How does a protein grip a greasy patch with charges around its rim? That is the problem posed by this site on a phosphopantetheine-binding protein from Actinomycetes, of which the sequence below may be a single domain. A binder has to cover exposed hydrocarbon while leaving the nearby polar groups with partners or with access to water.

Target sequence: MLAPVHAITTELIVGLIQAQVPDLGAEIPLSGDTDLWAAGMDSLSSVAVIVAVEEECDVEFPDELLTREVFSSAASIAAAVRSLT

Starting minibinder, 93 residues: NEEEALFKLKFKFIRAIFRIAKANPEFFRNLLEEAVQYIIQFLKELEEIDDEIKEFIKELQDIRDELDKDDADLEEDFERLEEVFEKIERKFQ

A model of the two together, with the target as the first chain:
């Protein structure tokens, strides 16, 4: 528990994505660099991921970060969360 | 009860969709259209559909048609959708 507060890591974000969209890692495990849209994340799944990240990391994404580019990978999501803390 | 809790979860999720779509409507336009269609289907599957629910369905169908247009005014459409959804939420409180 203590580590997630200080270390918003790409691994933490991968775990959240897999919890919300279990099918994304079915054949090849998700990594921080996996293009989530190409892997099959759809618009509704992206909302579920966004909400889960906001709740777990205790942040609220500002409008300029709610973009397809930011949510294209676990690494870019983690970087965005770190920019808010 | 279980049915009431399910309605609340669906409404909370729809509110999240609205926030995210409003922030970047060009990116999430399809998402908003999916939400409108989801709400329409939800209302049509109710066991009892009174005149008020019929009016909600008609207005939602009009909003869906407007969102399909190339020159849709997304801000106006979001405002209309939010107003209708607020009325729906009040009906099911």
């Amino acid at each position: 528990m203590l580590a997630p507060v200080h270390a918003i890591t790409t691994e933490l974000i991968v775990g959240l994505i897999q919890a919300q969209v279990p099918d994304l890692g079915a054949e090849i495990p998700l990594s921080g660099d996996t293009d989530l849209w190409a892997a099959g994340m759809d618009s509704l799944s992206s909302v579920a991921v966004i909400v889960a990240v906001e709740e777990e990391c205790d942040v609220e994404f500002p409008d300029e970060l709610l973009t397809r580019e930011v949510f294209s990978s676990a690494a870019s999501i983690a970087a965005a969360v770190r920019s808010l803390t | 009860n279980e049915e009431e809790a399910l309605f609340k979860l669906k409404f909370k999720f729809i509110r999240a969709i609205f926030r995210i779509a409003k922030a970047n409507p060009e990116f999430f336009r399809n998402l908003l259209e999916e939400a409108v269609q989801y709400i329409i289907q939800f209302l049509k599957e109710l066991e009892e559909i009174d005149d008020e629910i019929k009016e909600f369905i008609k207005e939602l169908q009009d909003i869906r048609d407007e969102l399909d247009k190339d020159d849709a005014d997304l801000e106006e459409d979001f405002e209309r959708l939010e107003e209708v959804f607020e009325k729906i939420e009040r009906k099911f409180q």

At the outset, the binder's first helix lays F13, I17 and I20 across a patch formed by target L44, V47, A48 and I50. On the same helix, R19 forms a salt bridge with target E54, and A23 rests against target D63 and L66. The second helix contributes F27 and L31.

Every structure and binding outcome here comes from prediction, and none has been measured. Each variant is built from, and compared with, the best design so far, called the parent sequence. Residues belong to the binder unless marked as the target's.

## Variant 1: N1S+F27M

Problem: What happens when serine begins the chain and a flexible methionine replaces a ring on helix 2?

Solution: N1S+F27M is predicted to improve binding. F27 lies against target W37, T67 and R68, and M27 keeps the tryptophan and arginine as partners, while R19 gains contact with target E60. Position 1 has no lasting contact in either form. Methionine may fit this spot more easily, but the replacements are not tested separately. Both enter the parent sequence.

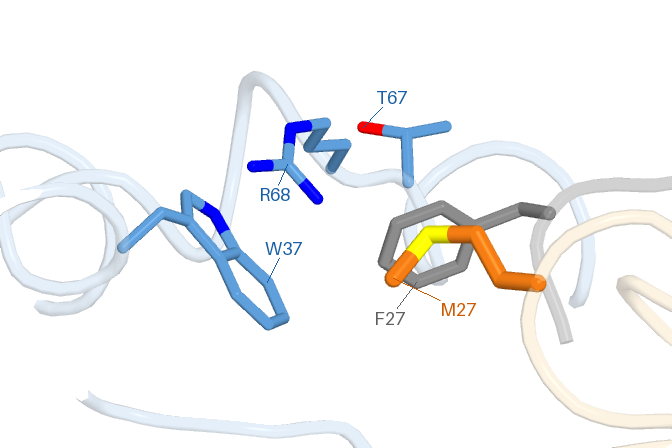
F27M beside target W37, T67 and R68, with the old side chain in gray, the new one in orange and target residues in blue. The close-ups each come from a single predicted structure, whose polar contacts are dashed; some don't hold up in repeat predictions, and the text doesn't count them.

## Variant 2: F13L+D77L

Problem: Can leucine stand in for both a phenylalanine on helix 1 and an aspartate on helix 4?

Solution: With F13L+D77L, the modelled interface deteriorates. F13 covers target L44, V47 and A48, whereas L13 only grazes target L44 and V47. Position 77 stays out of the interface, so the lost ring is the likelier cause, though an effect of D77L cannot be excluded.

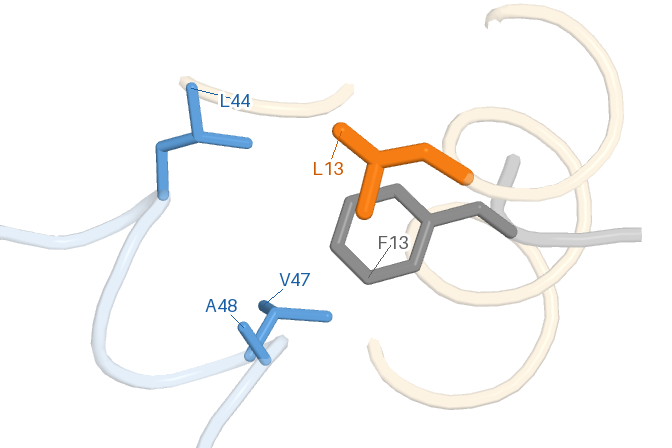
F13L with target L44, V47 and A48.

## Variant 3: I20R

Problem: How does the site respond to a long, charged side chain at position 20 of helix 1?

Solution: I20R is far less likely to bind, by the model. I20 nestles against target V47 and I50, but with arginine the binder cannot be placed reliably. A plausible reason is the cost of taking a charge out of water and pressing it against hydrocarbon.

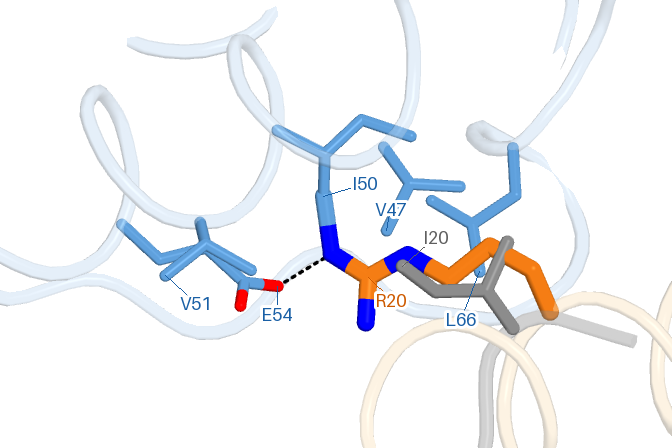
I20R among target V47, I50, V51, E54 and L66.

## Variant 4: R19I

Problem: What about the opposite exchange, from charged to hydrophobic, one position earlier?

Solution: R19I is predicted to impair binding severely. R19 pairs with target E54 and touches target E60, while the variant has no dependable bound arrangement. Isoleucine cannot form a salt bridge, which suggests that this acidic rim calls for a positive partner.

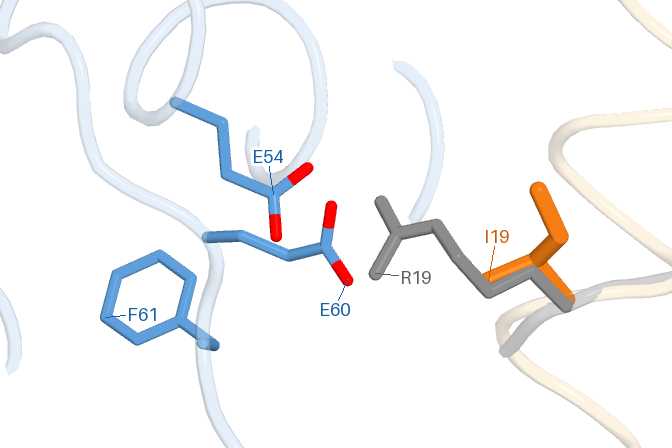
R19I laid onto the parent's pose, near target E54, E60 and F61.

## Variant 5: R19L+N24K

Problem: Suppose position 19 becomes leucine while the loop after helix 1 acquires a lysine. What follows?

Solution: R19L+N24K is predicted to bind much more weakly. In the parent sequence, R19 pairs with target E54 and N24 hydrogen-bonds to the backbone of target L66. The variant's placement is too uncertain to reveal new contacts. Net charge is unchanged, so the location of the polar groups probably matters more than their sum.

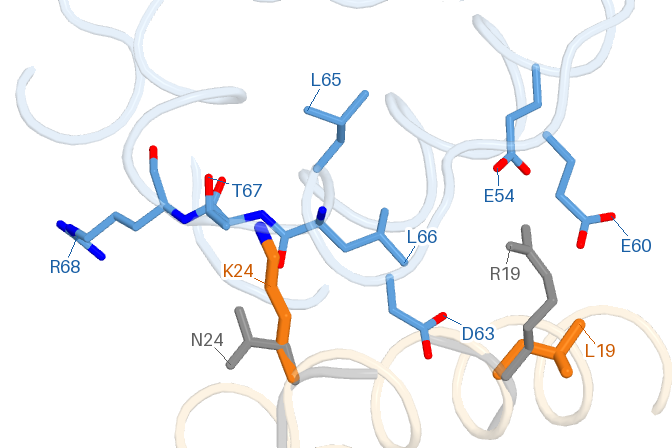
R19L+N24K laid onto the parent's pose, with target E54, E60, D63, L66 and R68.

## Variant 6: F13L+A16G

Problem: What comes of shrinking two side chains a turn apart on helix 1?

Solution: The modelled interface deteriorates sharply with F13L+A16G. Of the ring's partners, L13 retains only target V47. A16 brushes target V47 and V51, G16 brushes just the former, and R19 loses target E60. Thinner packing may combine with glycine's tendency to loosen a helix, but the shares cannot be separated.

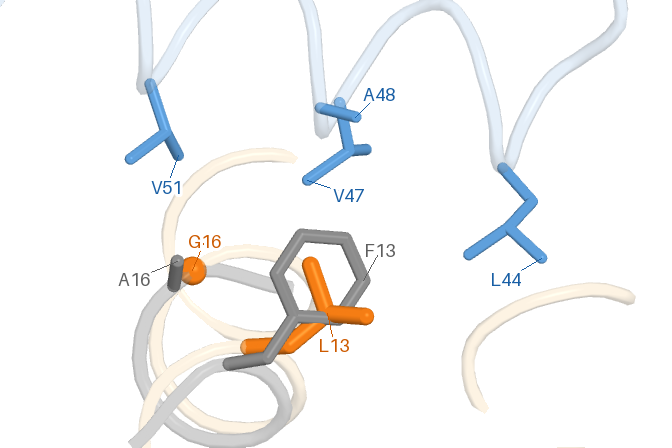
F13L+A16G facing target L44, V47, A48 and V51.

## Variant 7: A23S

Problem: Does adding a single hydroxyl at the end of helix 1 matter?

Solution: A23S is predicted to impair binding greatly. A23 touches target D63 and L66, but serine keeps only the aspartate. I17 also loses target V47, and L31 loses target S43. The hydroxyl may be held too close to a hydrophobic surface, without a hydrogen bond to repay the loss of water.

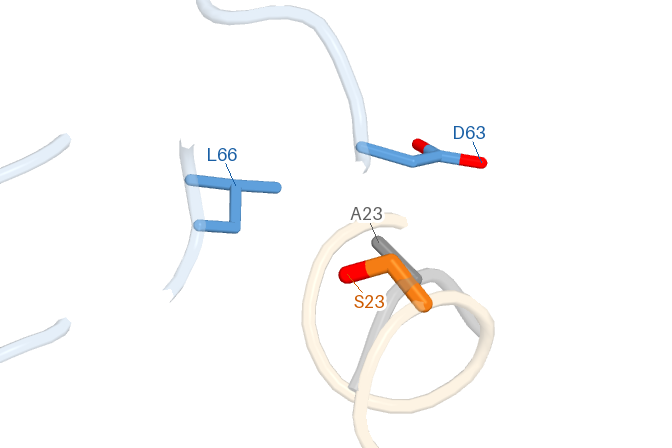
A23S next to target D63 and L66.

## Variant 8: F13G

Problem: What if position 13 has no side chain at all?

Solution: By the model, F13G is much less likely to bind. The ring's spread over target L44, V47 and A48 dwindles to a faint touch on the valine. This lone replacement shows that the position matters, probably because glycine uncovers the patch and perhaps because it also destabilizes the helix.

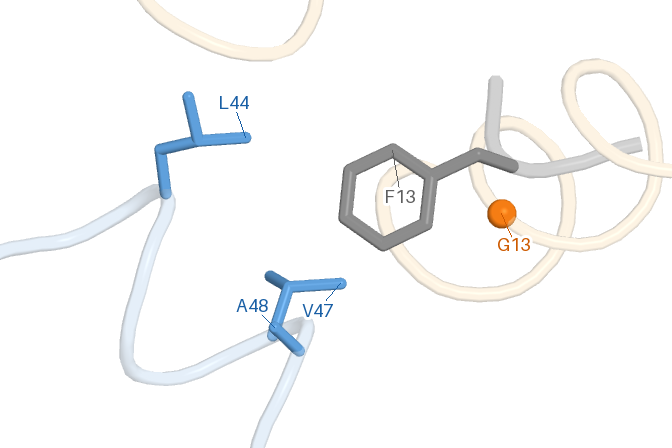
F13G opposite target L44, V47 and A48.

## Variant 9: I20M

Problem: How does an unbranched hydrophobic residue fare at position 20?

Solution: I20M leaves predicted binding about the same. Methionine keeps target I50 and trades target V47 for target L66. Among other shifts, R19 gains a hydrogen bond to the backbone of target F61, while N24 loses its bond to target L66. Gains and losses appear to cancel, and the parent sequence keeps I20.

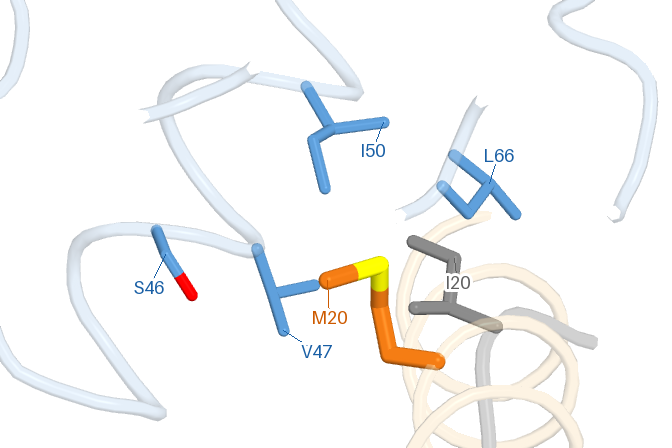
I20M with target S46, V47, I50 and L66.

## Variant 10: F13M+I17V

Problem: What is the effect of methionine at position 13 with a shorter valine one turn along?

Solution: F13M+I17V is predicted to bind more weakly. M13 holds target A48 but gives up target L44 and V47. V17 still meets target V47, as I17 does. The contacts point to methionine as a poor substitute for a broad ring, although the valine may contribute.

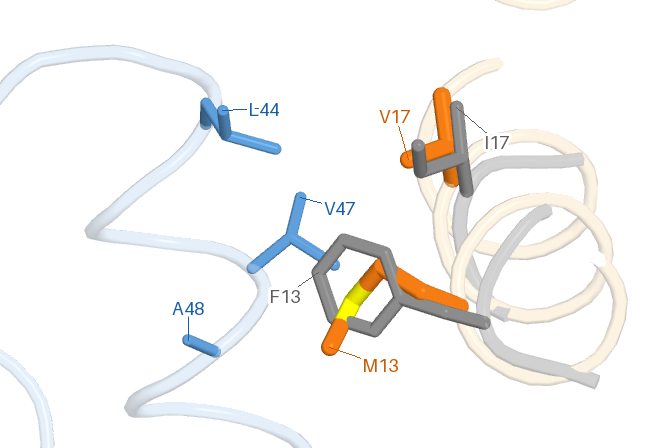
F13M+I17V beside target L44, V47 and A48.

## Variant 11: A23R

Problem: Is there room for arginine in place of the small alanine at position 23?

Solution: With A23R, predicted binding is essentially unchanged. R23 preserves alanine's contacts with target D63 and L66 and adds a hydrogen bond to that aspartate's backbone. F13 and R19 also gain contacts, without a net benefit. Unlike serine, arginine may offer a hydrocarbon stem for packing while carrying its polar end farther out. The parent sequence retains A23.

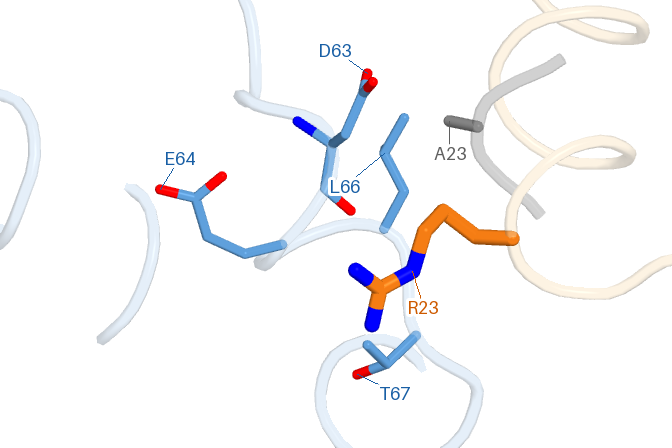
A23R near target D63, E64, L66 and T67.

## Variant 12: F13I+I20V

Problem: How do smaller, branched side chains perform at positions 13 and 20?

Solution: The modelled interface deteriorates under F13I+I20V. In place of the ring's packing, I13 merely skims target V47 and V51. V20 keeps target V47 but loses target I50, and R19 exchanges target E60 for a backbone hydrogen bond to target F61. Reduced hydrophobic coverage is a likely explanation.

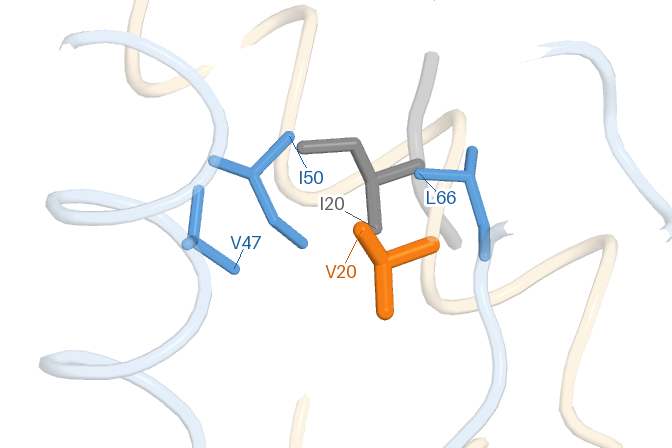
I20V with target V47, I50 and L66.

## Variant 13: N24G

Problem: Glycine often suits turns. What does it do in the loop after helix 1?

Solution: N24G is predicted to impair binding. Asparagine's hydrogen bond to the backbone of target L66 disappears, and glycine makes no lasting contact in its place. R19 also slips from target E60. The asparagine seems to help fasten this edge of the interface.

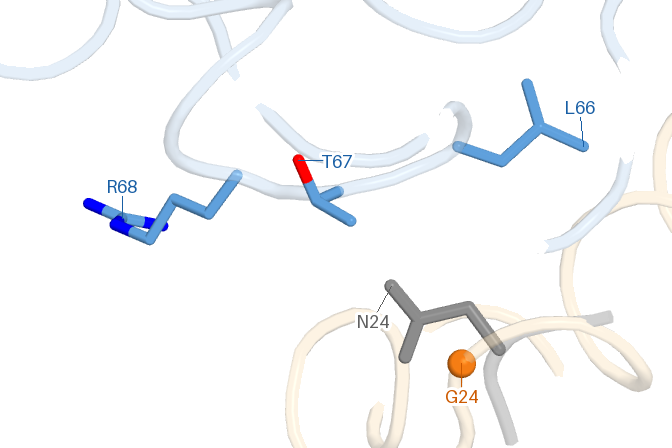
N24G alongside target L66, T67 and R68.

## Variant 14: F13L+F78Q

Problem: What results when leucine at position 13 accompanies a polar replacement on helix 4?

Solution: F13L+F78Q is predicted to bind far more weakly. L13 retains only target V47. E34 gains a hydrogen bond to the backbone of target L44, but L31 loses that residue and R19 loses target E60. Neither F78 nor Q78 has a persistent target contact, so any added harm from glutamine may come through the binder's own fold.

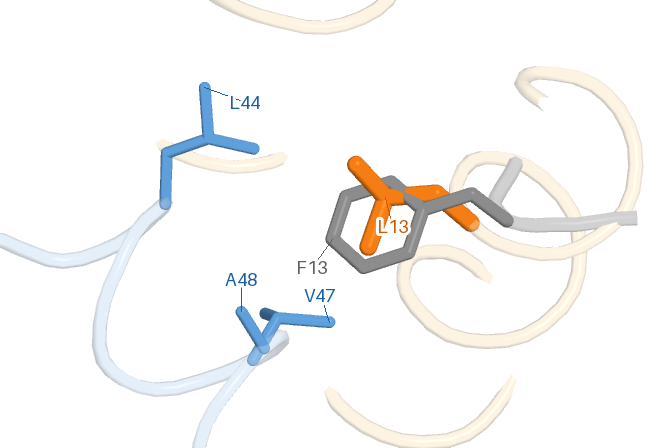
F13L facing target L44, V47 and A48.

## Variant 15: L31G

Problem: How does the design respond when a leucine on helix 2 becomes glycine?

Solution: L31G is less likely to bind, by the model. L31 leans on target S43 and L44, whereas G31 scarcely reaches the serine, and R19 parts from target E60. Leucine probably helps to cover the side of the patch and to keep its own helix firm.

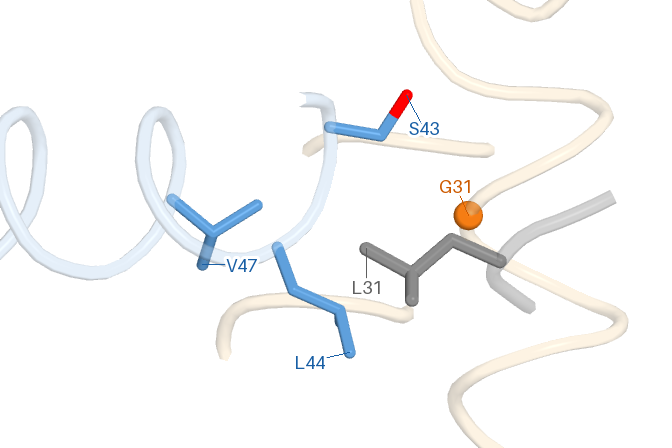
L31G near target S43, L44 and V47.

## Variant 16: F7Y

Problem: What does a hydroxyl do when added to a ring early in helix 1?

Solution: The modelled interface improves greatly with F7Y. Neither residue makes steady contact with the target. Elsewhere, I17 gains target L44, I20 gains target F71 and E26 gains target R68, while R19 loses target E60 and L31 loses target L44. The effect appears indirect, and the contacts do not reveal its cause. Y7 joins S1 and M27 in the parent sequence.

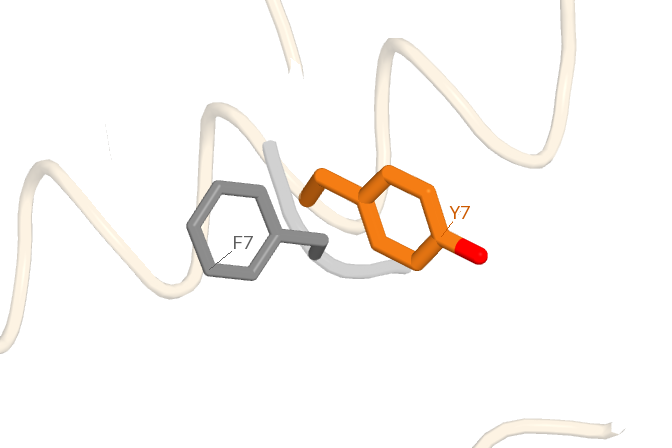
F7Y, with no target residue close enough to be drawn.

## Variant 17: A16G+I20V

Problem: In this new parent sequence, what follows from removing one carbon each at positions 16 and 20?

Solution: A16G+I20V makes little difference to predicted binding. G16, like alanine, lightly touches target V47 and V51. V20 keeps target V47 and F71 but loses target I50 and L66, and A23, E26 and M27 also shed contacts. In possible compensation, K12 reaches target V51 and R19 engages target F61 and L66. Neither replacement is carried forward.

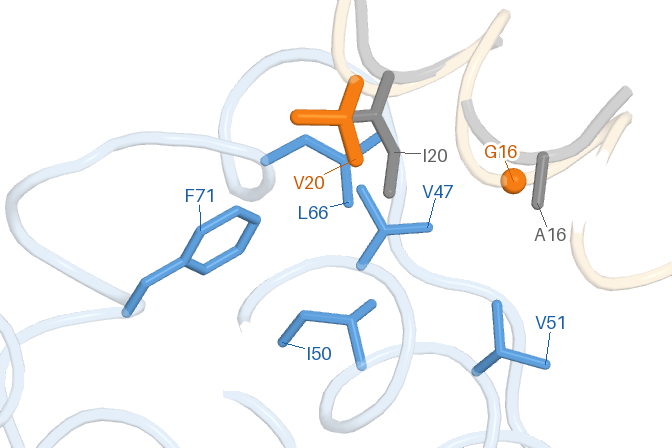
A16G+I20V among target V47, I50, V51, L66 and F71.

## Variant 18: F13L+F92Y

Problem: With Y7 present, how does leucine at position 13 fare alongside a tyrosine on helix 4?

Solution: F13L+F92Y is predicted to impair binding. Here L13 reaches target L44, V47 and A48 just as F13 does, and position 92 remains outside the interface. Y38 gains target L44, but E34 comes close to the like-charged target D42. Repulsion or leucine's smaller surface could be responsible, and the contacts do not settle the matter.

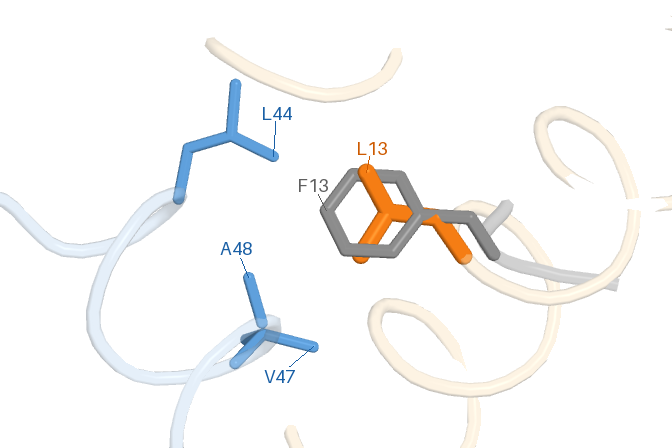
F13L beside target L44, V47 and A48.

## What this target wants

The best design overall is variant 16, which carries N1S+F7Y+F27M. It is predicted to bind much more tightly than the starting design, and its interface is modelled with confidence.

Final sequence: SEEEALYKLKFKFIRAIFRIAKANPEMFRNLLEEAVQYIIQFLKELEEIDDEIKEFIKELQDIRDELDKDDADLEEDFERLEEVFEKIERKFQ

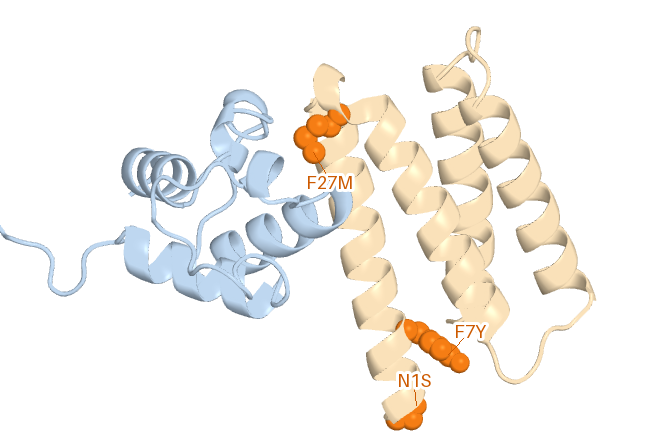
The whole final complex, with the target in pale blue, the binder in pale orange and the side chains that differ from the start as orange spheres.

The predictions favor a hydrophobic center built on phenylalanine at position 13, covering target L44, V47 and A48, with I17 alongside. Every variant lacking that ring fares worse, although only the glycine replacement is tested alone. Position 20 needs a hydrophobic side chain near target V47, I50, L66 and F71. Isoleucine and methionine both serve, as does valine in the company of Y7 and G16. From helix 2, L31 borders the patch and M27 lies against target W37, S43, R68 and F71.

At the rim, the predictions favor well-placed polar groups: arginine at 19 for target E54, and asparagine at 24 for the backbone of target L66. Position 23 accepts alanine or arginine, both of which maintain contact with target L66. Away from the interface, tyrosine is preferred to phenylalanine at 7, for reasons that remain unclear.

The changes to avoid, by the model, are a smaller side chain at 13, a hydrophobic residue at 19, arginine at 20, serine at 23, and glycine at 24 or 31.